# Antibody substitutions against an MpsC domain protein

The target is an MpsC domain-containing protein from Candidatus Arthromitus, named for a Na+-translocating membrane potential-generating system. The modelled binding site spans several strands and their neighbouring helices and loops.

Target sequence: MKHARQRNTRIAEELILLAYRYGAKDINLNIKNRESTTIIIIEASEINIEKSKLELINKLLNVPRCSEMEEYYWNLTGESDVDCELSLIGVMTDYVKVNLKNNILKIELYRNK

Starting antibody Fv: VH: QVQLVQSGAEVKKPGSSVKVSCKASGGTISNSEISWVRQAPGQGLEWMGWIVPTKRTTNYAQKFQGRVIITADESSNTAYMELNSLKSEDTAVYYCAKLDLGPERHPGDTEPPINEIWGQGTMVTVSS VL: DIVLTQTPLSLPVSLGDQASISCRSSQSLDDDNGDTELHWYLQKPGQSPKLLIYKVSNRQSGVPDRFSGSGSGTDFTLKISRVEAEDLGVYFCSQLDEELKITFGAGTKLELK

Folding the sequences together gives this model.
Amino acid sequence: MKHARQRNTRIAEELILLAYRYGAKDINLNIKNRESTTIIIIEASEINIEKSKLELINKLLNVPRCSEMEEYYWNLTGESDVDCELSLIGVMTDYVKVNLKNNILKIELYRNK
Amino acid sequence: QVQLVQSGAEVKKPGSSVKVSCKASGGTISNSEISWVRQAPGQGLEWMGWIVPTKRTTNYAQKFQGRVIITADESSNTAYMELNSLKSEDTAVYYCAKLDLGPERHPGDTEPPINEIWGQGTMVTVSS
Amino acid sequence: DIVLTQTPLSLPVSLGDQASISCRSSQSLDDDNGDTELHWYLQKPGQSPKLLIYKVSNRQSGVPDRFSGSGSGTDFTLKISRVEAEDLGVYFCSQLDEELKITFGAGTKLELK
Repeated sequence: MKHARQRNTRIAEELILLAYRYGAKDINLNIKNRESTTIIIIEASEINIEKSKLELINKLLNVPRCSEMEEYYWNLTGESDVDCELSLIGVMTDYVKVNLKNNILKIELYRNK
Repeated sequence: QVQLVQSGAEVKKPGSSVKVSCKASGGTISNSEISWVRQAPGQGLEWMGWIVPTKRTTNYAQKFQGRVIITADESSNTAYMELNSLKSEDTAVYYCAKLDLGPERHPGDTEPPINEIWGQGTMVTVSS
Repeated sequence: DIVLTQTPLSLPVSLGDQASISCRSSQSLDDDNGDTELHWYLQKPGQSPKLLIYKVSNRQSGVPDRFSGSGSGTDFTLKISRVEAEDLGVYFCSQLDEELKITFGAGTKLELK
């Protein structure tokens, strides 16, 4: 897919904005390019988030990957709102881990090539 | 407390296929990695693959690519492993397992979830 | 694929002995984001494997303090400070790689002299 790096960058941007929304002080982002997959990892400190909202984030990120939906949303000309983008990330990813421990949020996303 | 209950033992002829079921109770298989691991008599553990039912994502060990099909049916809370073109060396106990050994995938917990769970195993014997 | 090499393959002991089991990986298992996916299992005769130690050094609930894990990079160790009869069986290390594939070591049989 010709836009793989741009999509990875867009996903990373949305994760950073999500972290800021919940009060992140320090953000560590790692994008790992591997032979069969791209791994995107964000780790954000001092996150202040209610359990119900964290459960919603996990649910939205765990929607099935769908290449038709991925292509549809990538081709939109309109501006995307940060607030509604978690399910869009979900449809672009094959595997997701969401963890919150000691107010450190860690999200790992896997996009198979 | 989640439990994984597998279908019963099977005796198969070479060249046939087997499909082993793994039903979860006390919890859902959704959002879980369900792995299949086999163990030939007197041998070690061999990971075959996993499925994440909600993502419909599978990952197979290279040795089994093309011969194994792992599926899940969320409505029946059951995962399945089908192994095709059986040979005598496929004689083994086949386990399903939830091997998510890291921090809780459910958000909000302050401790790592320790949700490692194995089914009881299913003996599959391949003999002429 | 990552290969895990366990030594020794057989470890005869007397009850009360200290036991040490090595697991060496063909590649570093260190993760820049702090999660080393190296785990230890015990399988007793006629039973399914049971998790003892996860992520190098964390004891599973119900596992006695006499079990400890350590290591980094390619070299990992499981120690049992005082072997009891219930500890006999086959010990396996396992790992989860960045492609989300799992491999197991060949096992170490802990048995009475």

All structures and binding outcomes here are computed, not measured. Numbering is sequential along each chain. Each variant is compared with the working design, the best so far.

## Heavy-chain P103L + light-chain E37D

Q: What do leucine in CDR-H3 and a shorter acid in CDR-L1 do?

A: Predicted binding holds steady, so neither is kept. Heavy-chain 103 stops packing against target N99, and light-chain 37 loses its salt bridge to target K97, suggesting both contacts are dispensable.

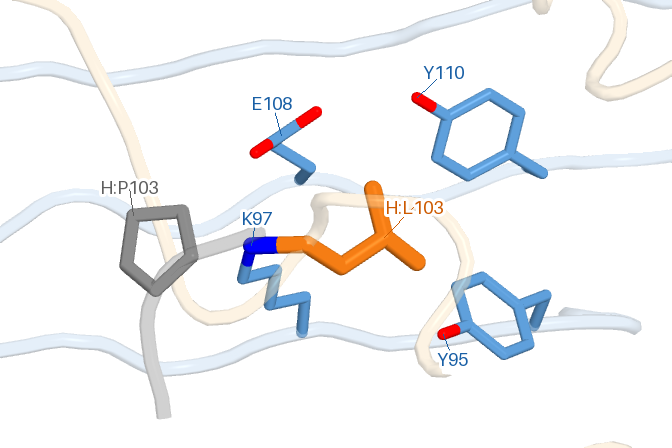
Heavy-chain P103L (old gray, new orange) near target Y95 and K97 (blue), with the old binder overlaid on the new pose. Each close-up shows one of several predicted models, with close polar atoms joined by dashes; the description keeps to bonds found in a majority of the models.

## Heavy-chain T54Y + light-chain D31E

Q: How do a CDR-H2 tyrosine and a longer CDR-L1 acid fare?

A: The modelled interaction is about the same, and neither stays. Tyrosine rests against target N62, which threonine only grazed, while glutamate loses the salt bridge to target K32.

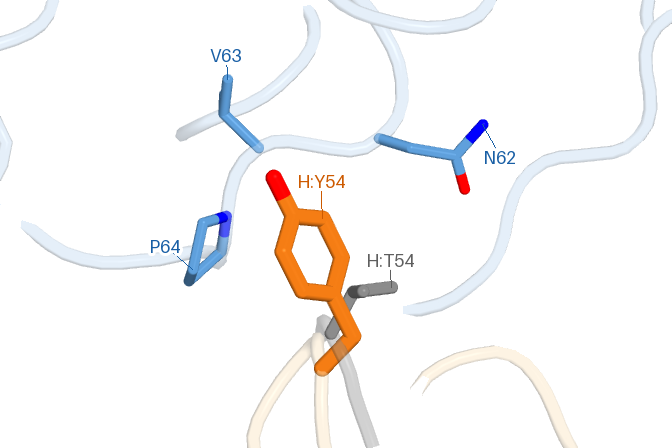
Heavy-chain T54Y beside target N62, V63 and P64.

## Heavy-chain R105Q + light-chain E99N

Q: What if charges in CDR-H3 and CDR-L3 become amides?

A: Predicted binding hardly moves, so both are dropped. Glutamine, like the arginine, only brushes the target. Asparagine gives up the hydrogen bonds to target S36, which appear expendable.

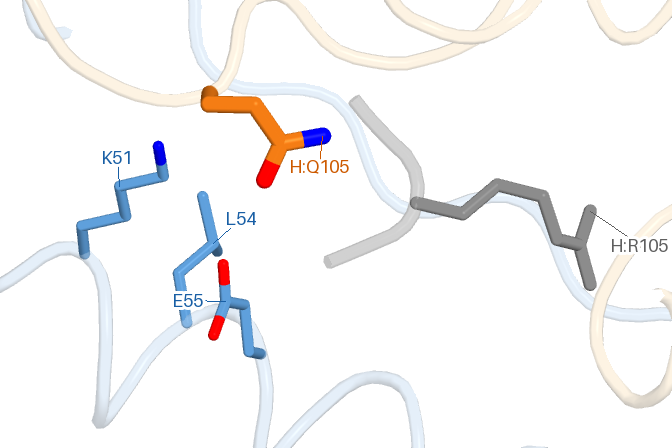
Heavy-chain R105Q near target K51, L54 and E55, with the old binder overlaid on the new pose.

## Heavy-chain P107Y + light-chain L100Y

Q: Do tyrosines suit CDR-H3 and CDR-L3?

A: The pair is predicted to diminish binding and is discarded. Proline lay against target L54 and N58, and leucine against target Y95 and Y110. Larger rings may crowd either patch, but no reliable pose shows which.

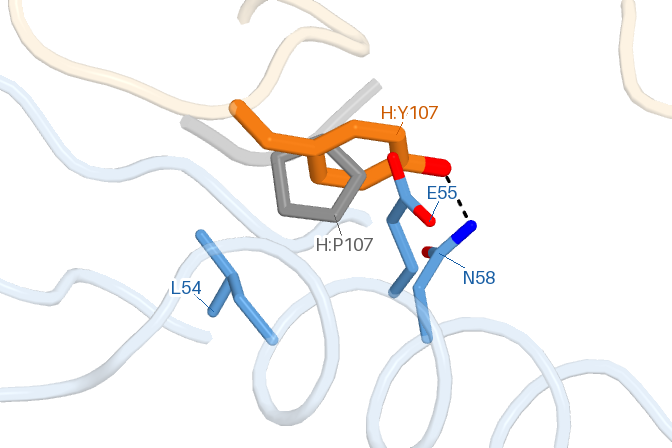
Heavy-chain P107Y with target L54, E55 and N58.

## Heavy-chain P112L + light-chain D35S

Q: What follows from leucine in CDR-H3 and serine in CDR-L1?

A: Expected binding is similar, and neither is retained. Heavy-chain 112 makes no lasting contact either way, and light-chain 35 loses only a glancing touch with target K106.

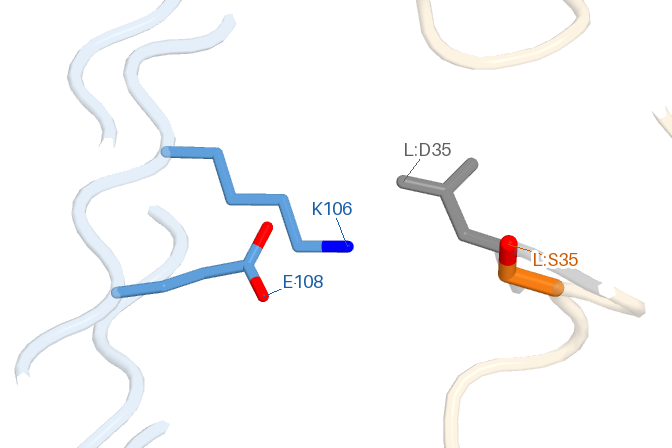
Light-chain D35S near target K106 and E108.

## Heavy-chain R56I + light-chain D31Q

Q: Does removing charges from CDR-H2 and CDR-L1 matter?

A: The modelled interaction stays level, so the working design stands. Isoleucine loses a marginal contact with target P64, and glutamine forfeits the salt bridge to target K32, again without apparent cost.

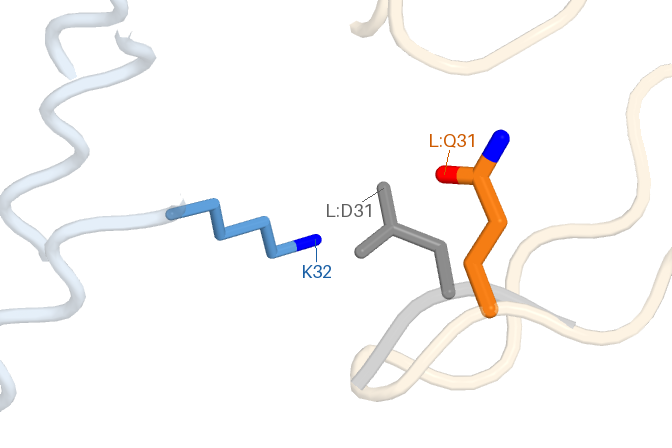
Light-chain D31Q beside target K32.

## Heavy-chain P107Y + G108R

Q: How does CDR-H3 take two larger neighbours?

A: Predicted binding is essentially unchanged, and neither is kept. Tyrosine retains contact with target L54 and adds a backbone hydrogen bond to target V98, while arginine remains peripheral. This tolerance points toward light-chain L100Y as the earlier problem.

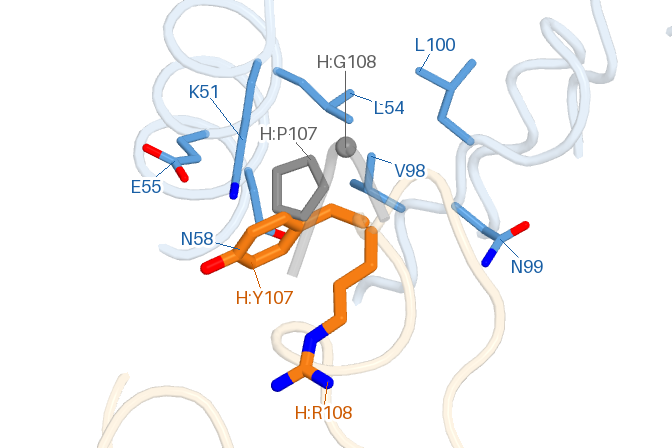
Heavy-chain P107Y + G108R near target L54, N58, V98 and L100.

## Heavy-chain T54K + P103A

Q: What about lysine in CDR-H2 and alanine in CDR-H3?

A: Computed binding is comparable, so both are set aside. Lysine skims target N62 and P64 as threonine did, and alanine lets go of target N99.

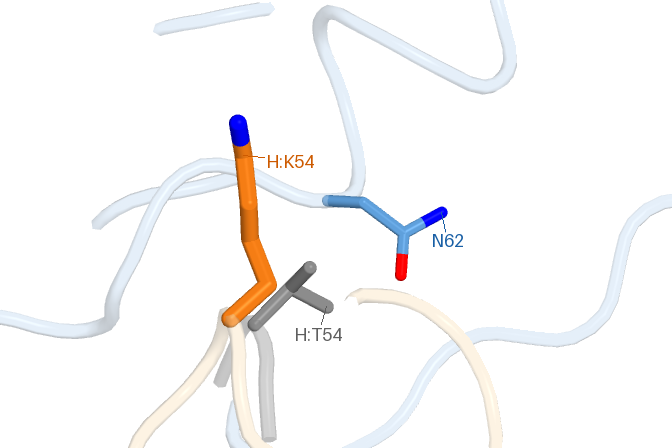
Heavy-chain T54K beside target N62.

## Heavy-chain K55F + P103T

Q: Can CDR-H2 take phenylalanine alongside a CDR-H3 threonine?

A: The modelled interaction gets much weaker, and the variant, which has no dependable pose, is rejected. Lysine hydrogen-bonded to the backbone of target L61, V63, G90 and T93, something phenylalanine's ring cannot do. Since other substitutions at heavy-chain 103 are tolerated, K55F is the likelier cause.

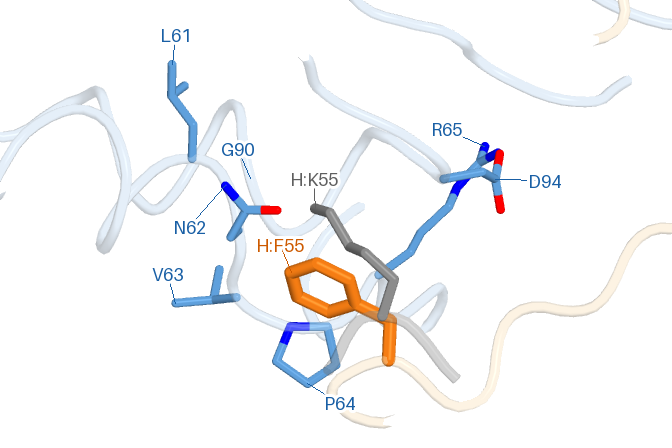
Heavy-chain K55F overlaid on the earlier pose, near target L61, V63 and G90.

## Heavy-chain K55I + light-chain E98D

Q: How does isoleucine do there, paired with a shorter CDR-L3 acid?

A: This is predicted to diminish binding sharply, and neither stays. The pose is uncertain, but isoleucine also lacks lysine's hydrogen-bonding tip. Aspartate may additionally fall short of glutamate's salt bridges to target K32 and R34.

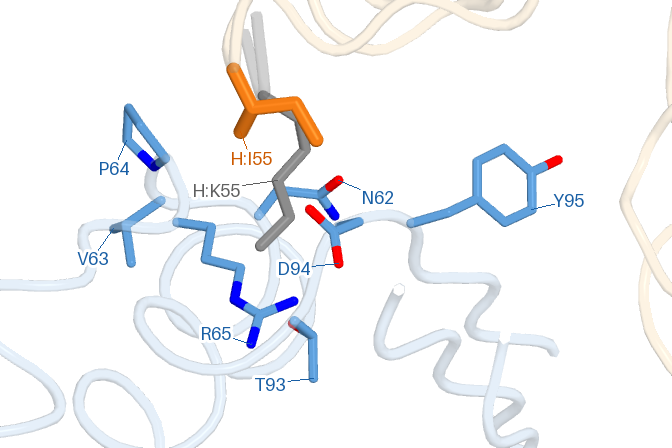
Heavy-chain K55I overlaid on the earlier pose, near target V63, T93 and D94.

## Heavy-chain E33L + P107L

Q: What do leucines in CDR-H1 and CDR-H3 bring?

A: Predicted binding remains level, so neither is adopted. Heavy-chain 33 still touches target Y95 but loses its hydrogen bond. Heavy-chain 107 adds target E55 and V98 to its packing, while CDR-L1 sheds contacts, so gains and losses may cancel.

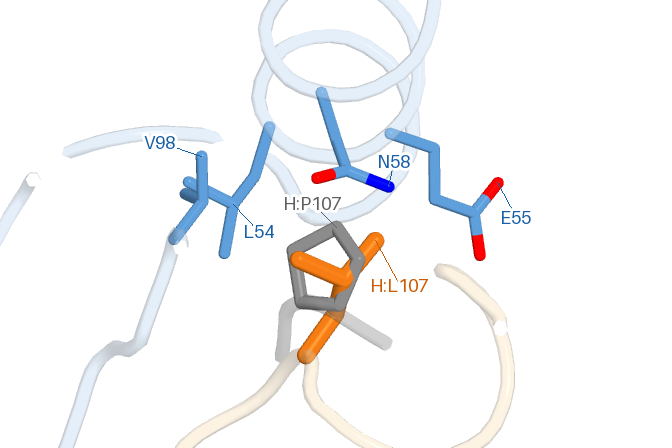
Heavy-chain P107L with target L54, E55, N58 and V98.

## Light-chain E99L + L100V

Q: How do adjacent aliphatic substitutions affect CDR-L3?

A: The modelled interaction gets far weaker, and both are discarded. Leucine cannot reproduce glutamate's hydrogen bonds to target S36, and valine may be too short for target Y95 and Y110. Without a trustworthy pose, this remains inference.

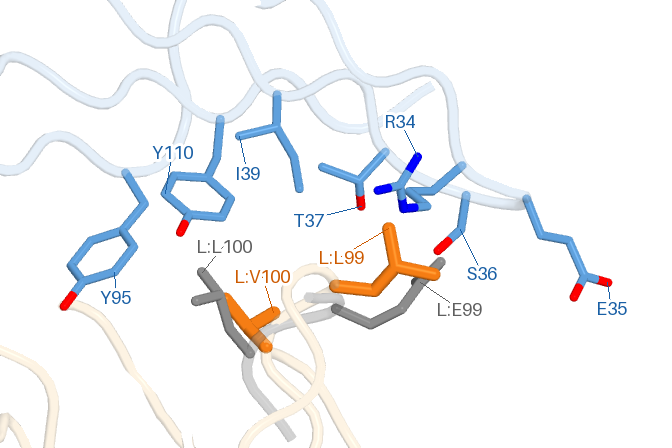
Light-chain E99L + L100V near target S36, Y95 and Y110.

## Heavy-chain E104G + light-chain L100F

Q: What happens with glycine in CDR-H3 and phenylalanine in CDR-L3?

A: Together they are predicted to diminish binding greatly, so neither is kept. No convincing pose emerges. Glutamate only grazed target N99, but glycine could loosen the loop, and phenylalanine may fit poorly against target Y95 and Y110.

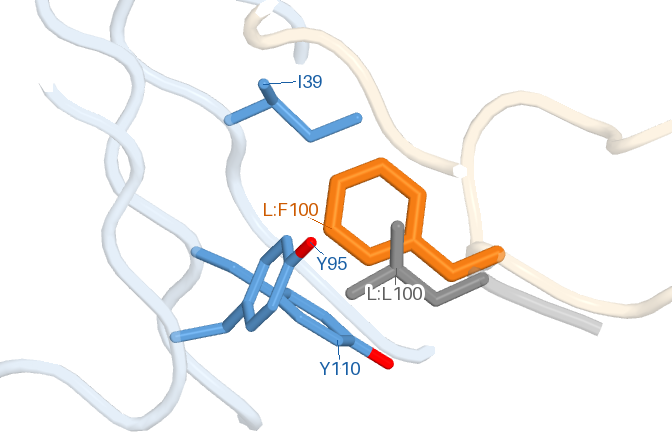
Light-chain L100F beside target I39, Y95 and Y110.

## Light-chain E98D + L100F

Q: What if that phenylalanine accompanies the shorter CDR-L3 acid?

A: The modelled interaction again gets much weaker, leaving the working design intact. The salt bridges to target K32 and R34, or the packing against its tyrosines, may suffer. The pose is unresolved, and neither substitution is isolated.

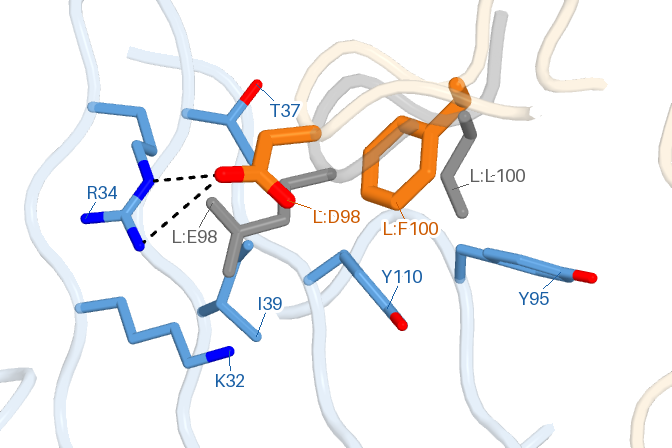
Light-chain E98D + L100F near target K32, R34, Y95 and Y110.

## Heavy-chain G108D + light-chain L100R

Q: What do aspartate in CDR-H3 and arginine in CDR-L3 do?

A: They are predicted to boost binding, and both enter the working design. Arginine preserves leucine's packing against target Y95 and Y110 and hydrogen-bonds to both, despite the nearby positive charge of target K97. Its flexible stem and polar tip may suit these tyrosines better than valine or a rigid ring.

Heavy-chain 108, previously marginal, gains a backbone hydrogen bond with target N102, and heavy-chain P103 now meets target L54 and E55. Either substitution could drive the gain.

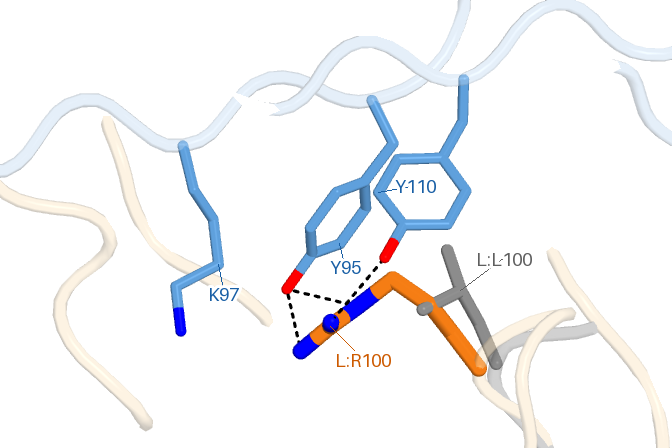
Light-chain L100R with target Y95, K97 and Y110.

## Heavy-chain R105W + light-chain E99V

Q: How do tryptophan in CDR-H3 and valine in CDR-L3 affect this new working design?

A: The modelled interaction gets stronger, and both are kept. Heavy-chain R105 hydrogen-bonded to the backbone of target I49 and touched target L100. Tryptophan trades that bond for broad packing across target I49, E50, K51, L54 and L100.

Valine gives up contacts with target S36 and T37, while light-chain R100 loses both its hydrogen bond to target Y110 and its closeness to target K97. Burying the tryptophan ring plausibly explains the gain, though it is not tested alone.

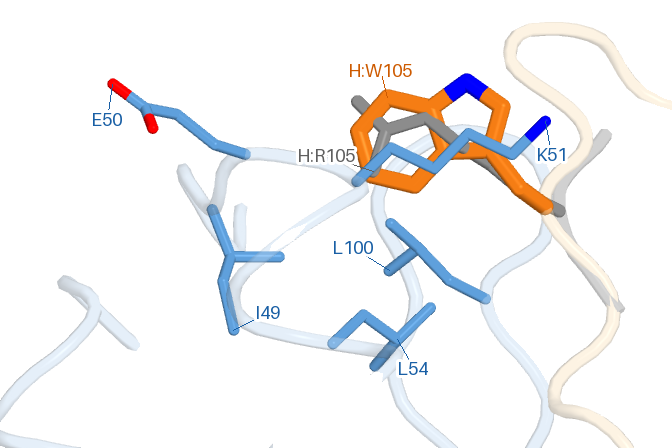
Heavy-chain R105W among target I49, E50, K51, L54 and L100.

## The resulting design

The best design carries heavy-chain R105W + G108D and light-chain E99V + L100R. Its predicted binding is far stronger than the starting design's, with moderate confidence in the interface.

Final sequence: VH: QVQLVQSGAEVKKPGSSVKVSCKASGGTISNSEISWVRQAPGQGLEWMGWIVPTKRTTNYAQKFQGRVIITADESSNTAYMELNSLKSEDTAVYYCAKLDLGPEWHPDDTEPPINEIWGQGTMVTVSS VL: DIVLTQTPLSLPVSLGDQASISCRSSQSLDDDNGDTELHWYLQKPGQSPKLLIYKVSNRQSGVPDRFSGSGSGTDFTLKISRVEAEDLGVYFCSQLDEVRKITFGAGTKLELK

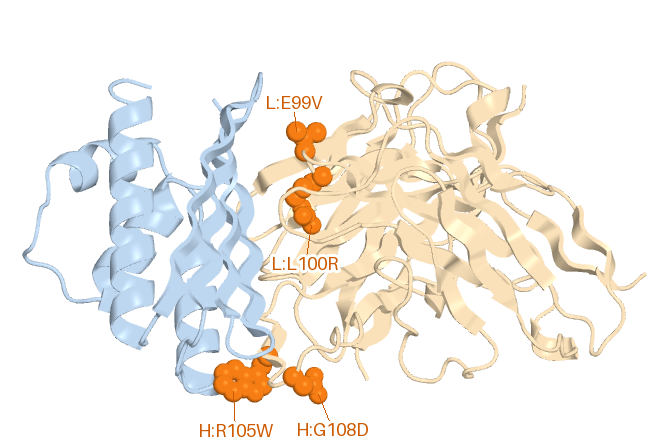
The final complex, with the target pale blue, the binder pale orange and substituted side chains as orange spheres.

## What this target wants

The predictions favor lysine at heavy-chain 55 to bond with the target backbone, and glutamate at light-chain 98 to reach target K32 and R34. Around target Y95, they favor arginine at light-chain 100, supported by hydrophobic heavy-chain W50, V52 and L101.

In CDR-H3, they favor a broad aromatic at heavy-chain 105, against target I49, L54 and L100. Heavy-chain E104, H106 and D108 pair backbone to backbone along target V98 to N102, while heavy-chain E104 and E111 form salt bridges with target K97 and K101, respectively.

The substitutions to avoid appear to be hydrophobic residues at heavy-chain 55, valine or aromatics at light-chain 100, and possibly light-chain E98D and heavy-chain E104G. Because every variant pairs two substitutions, each of these preferences is an inference.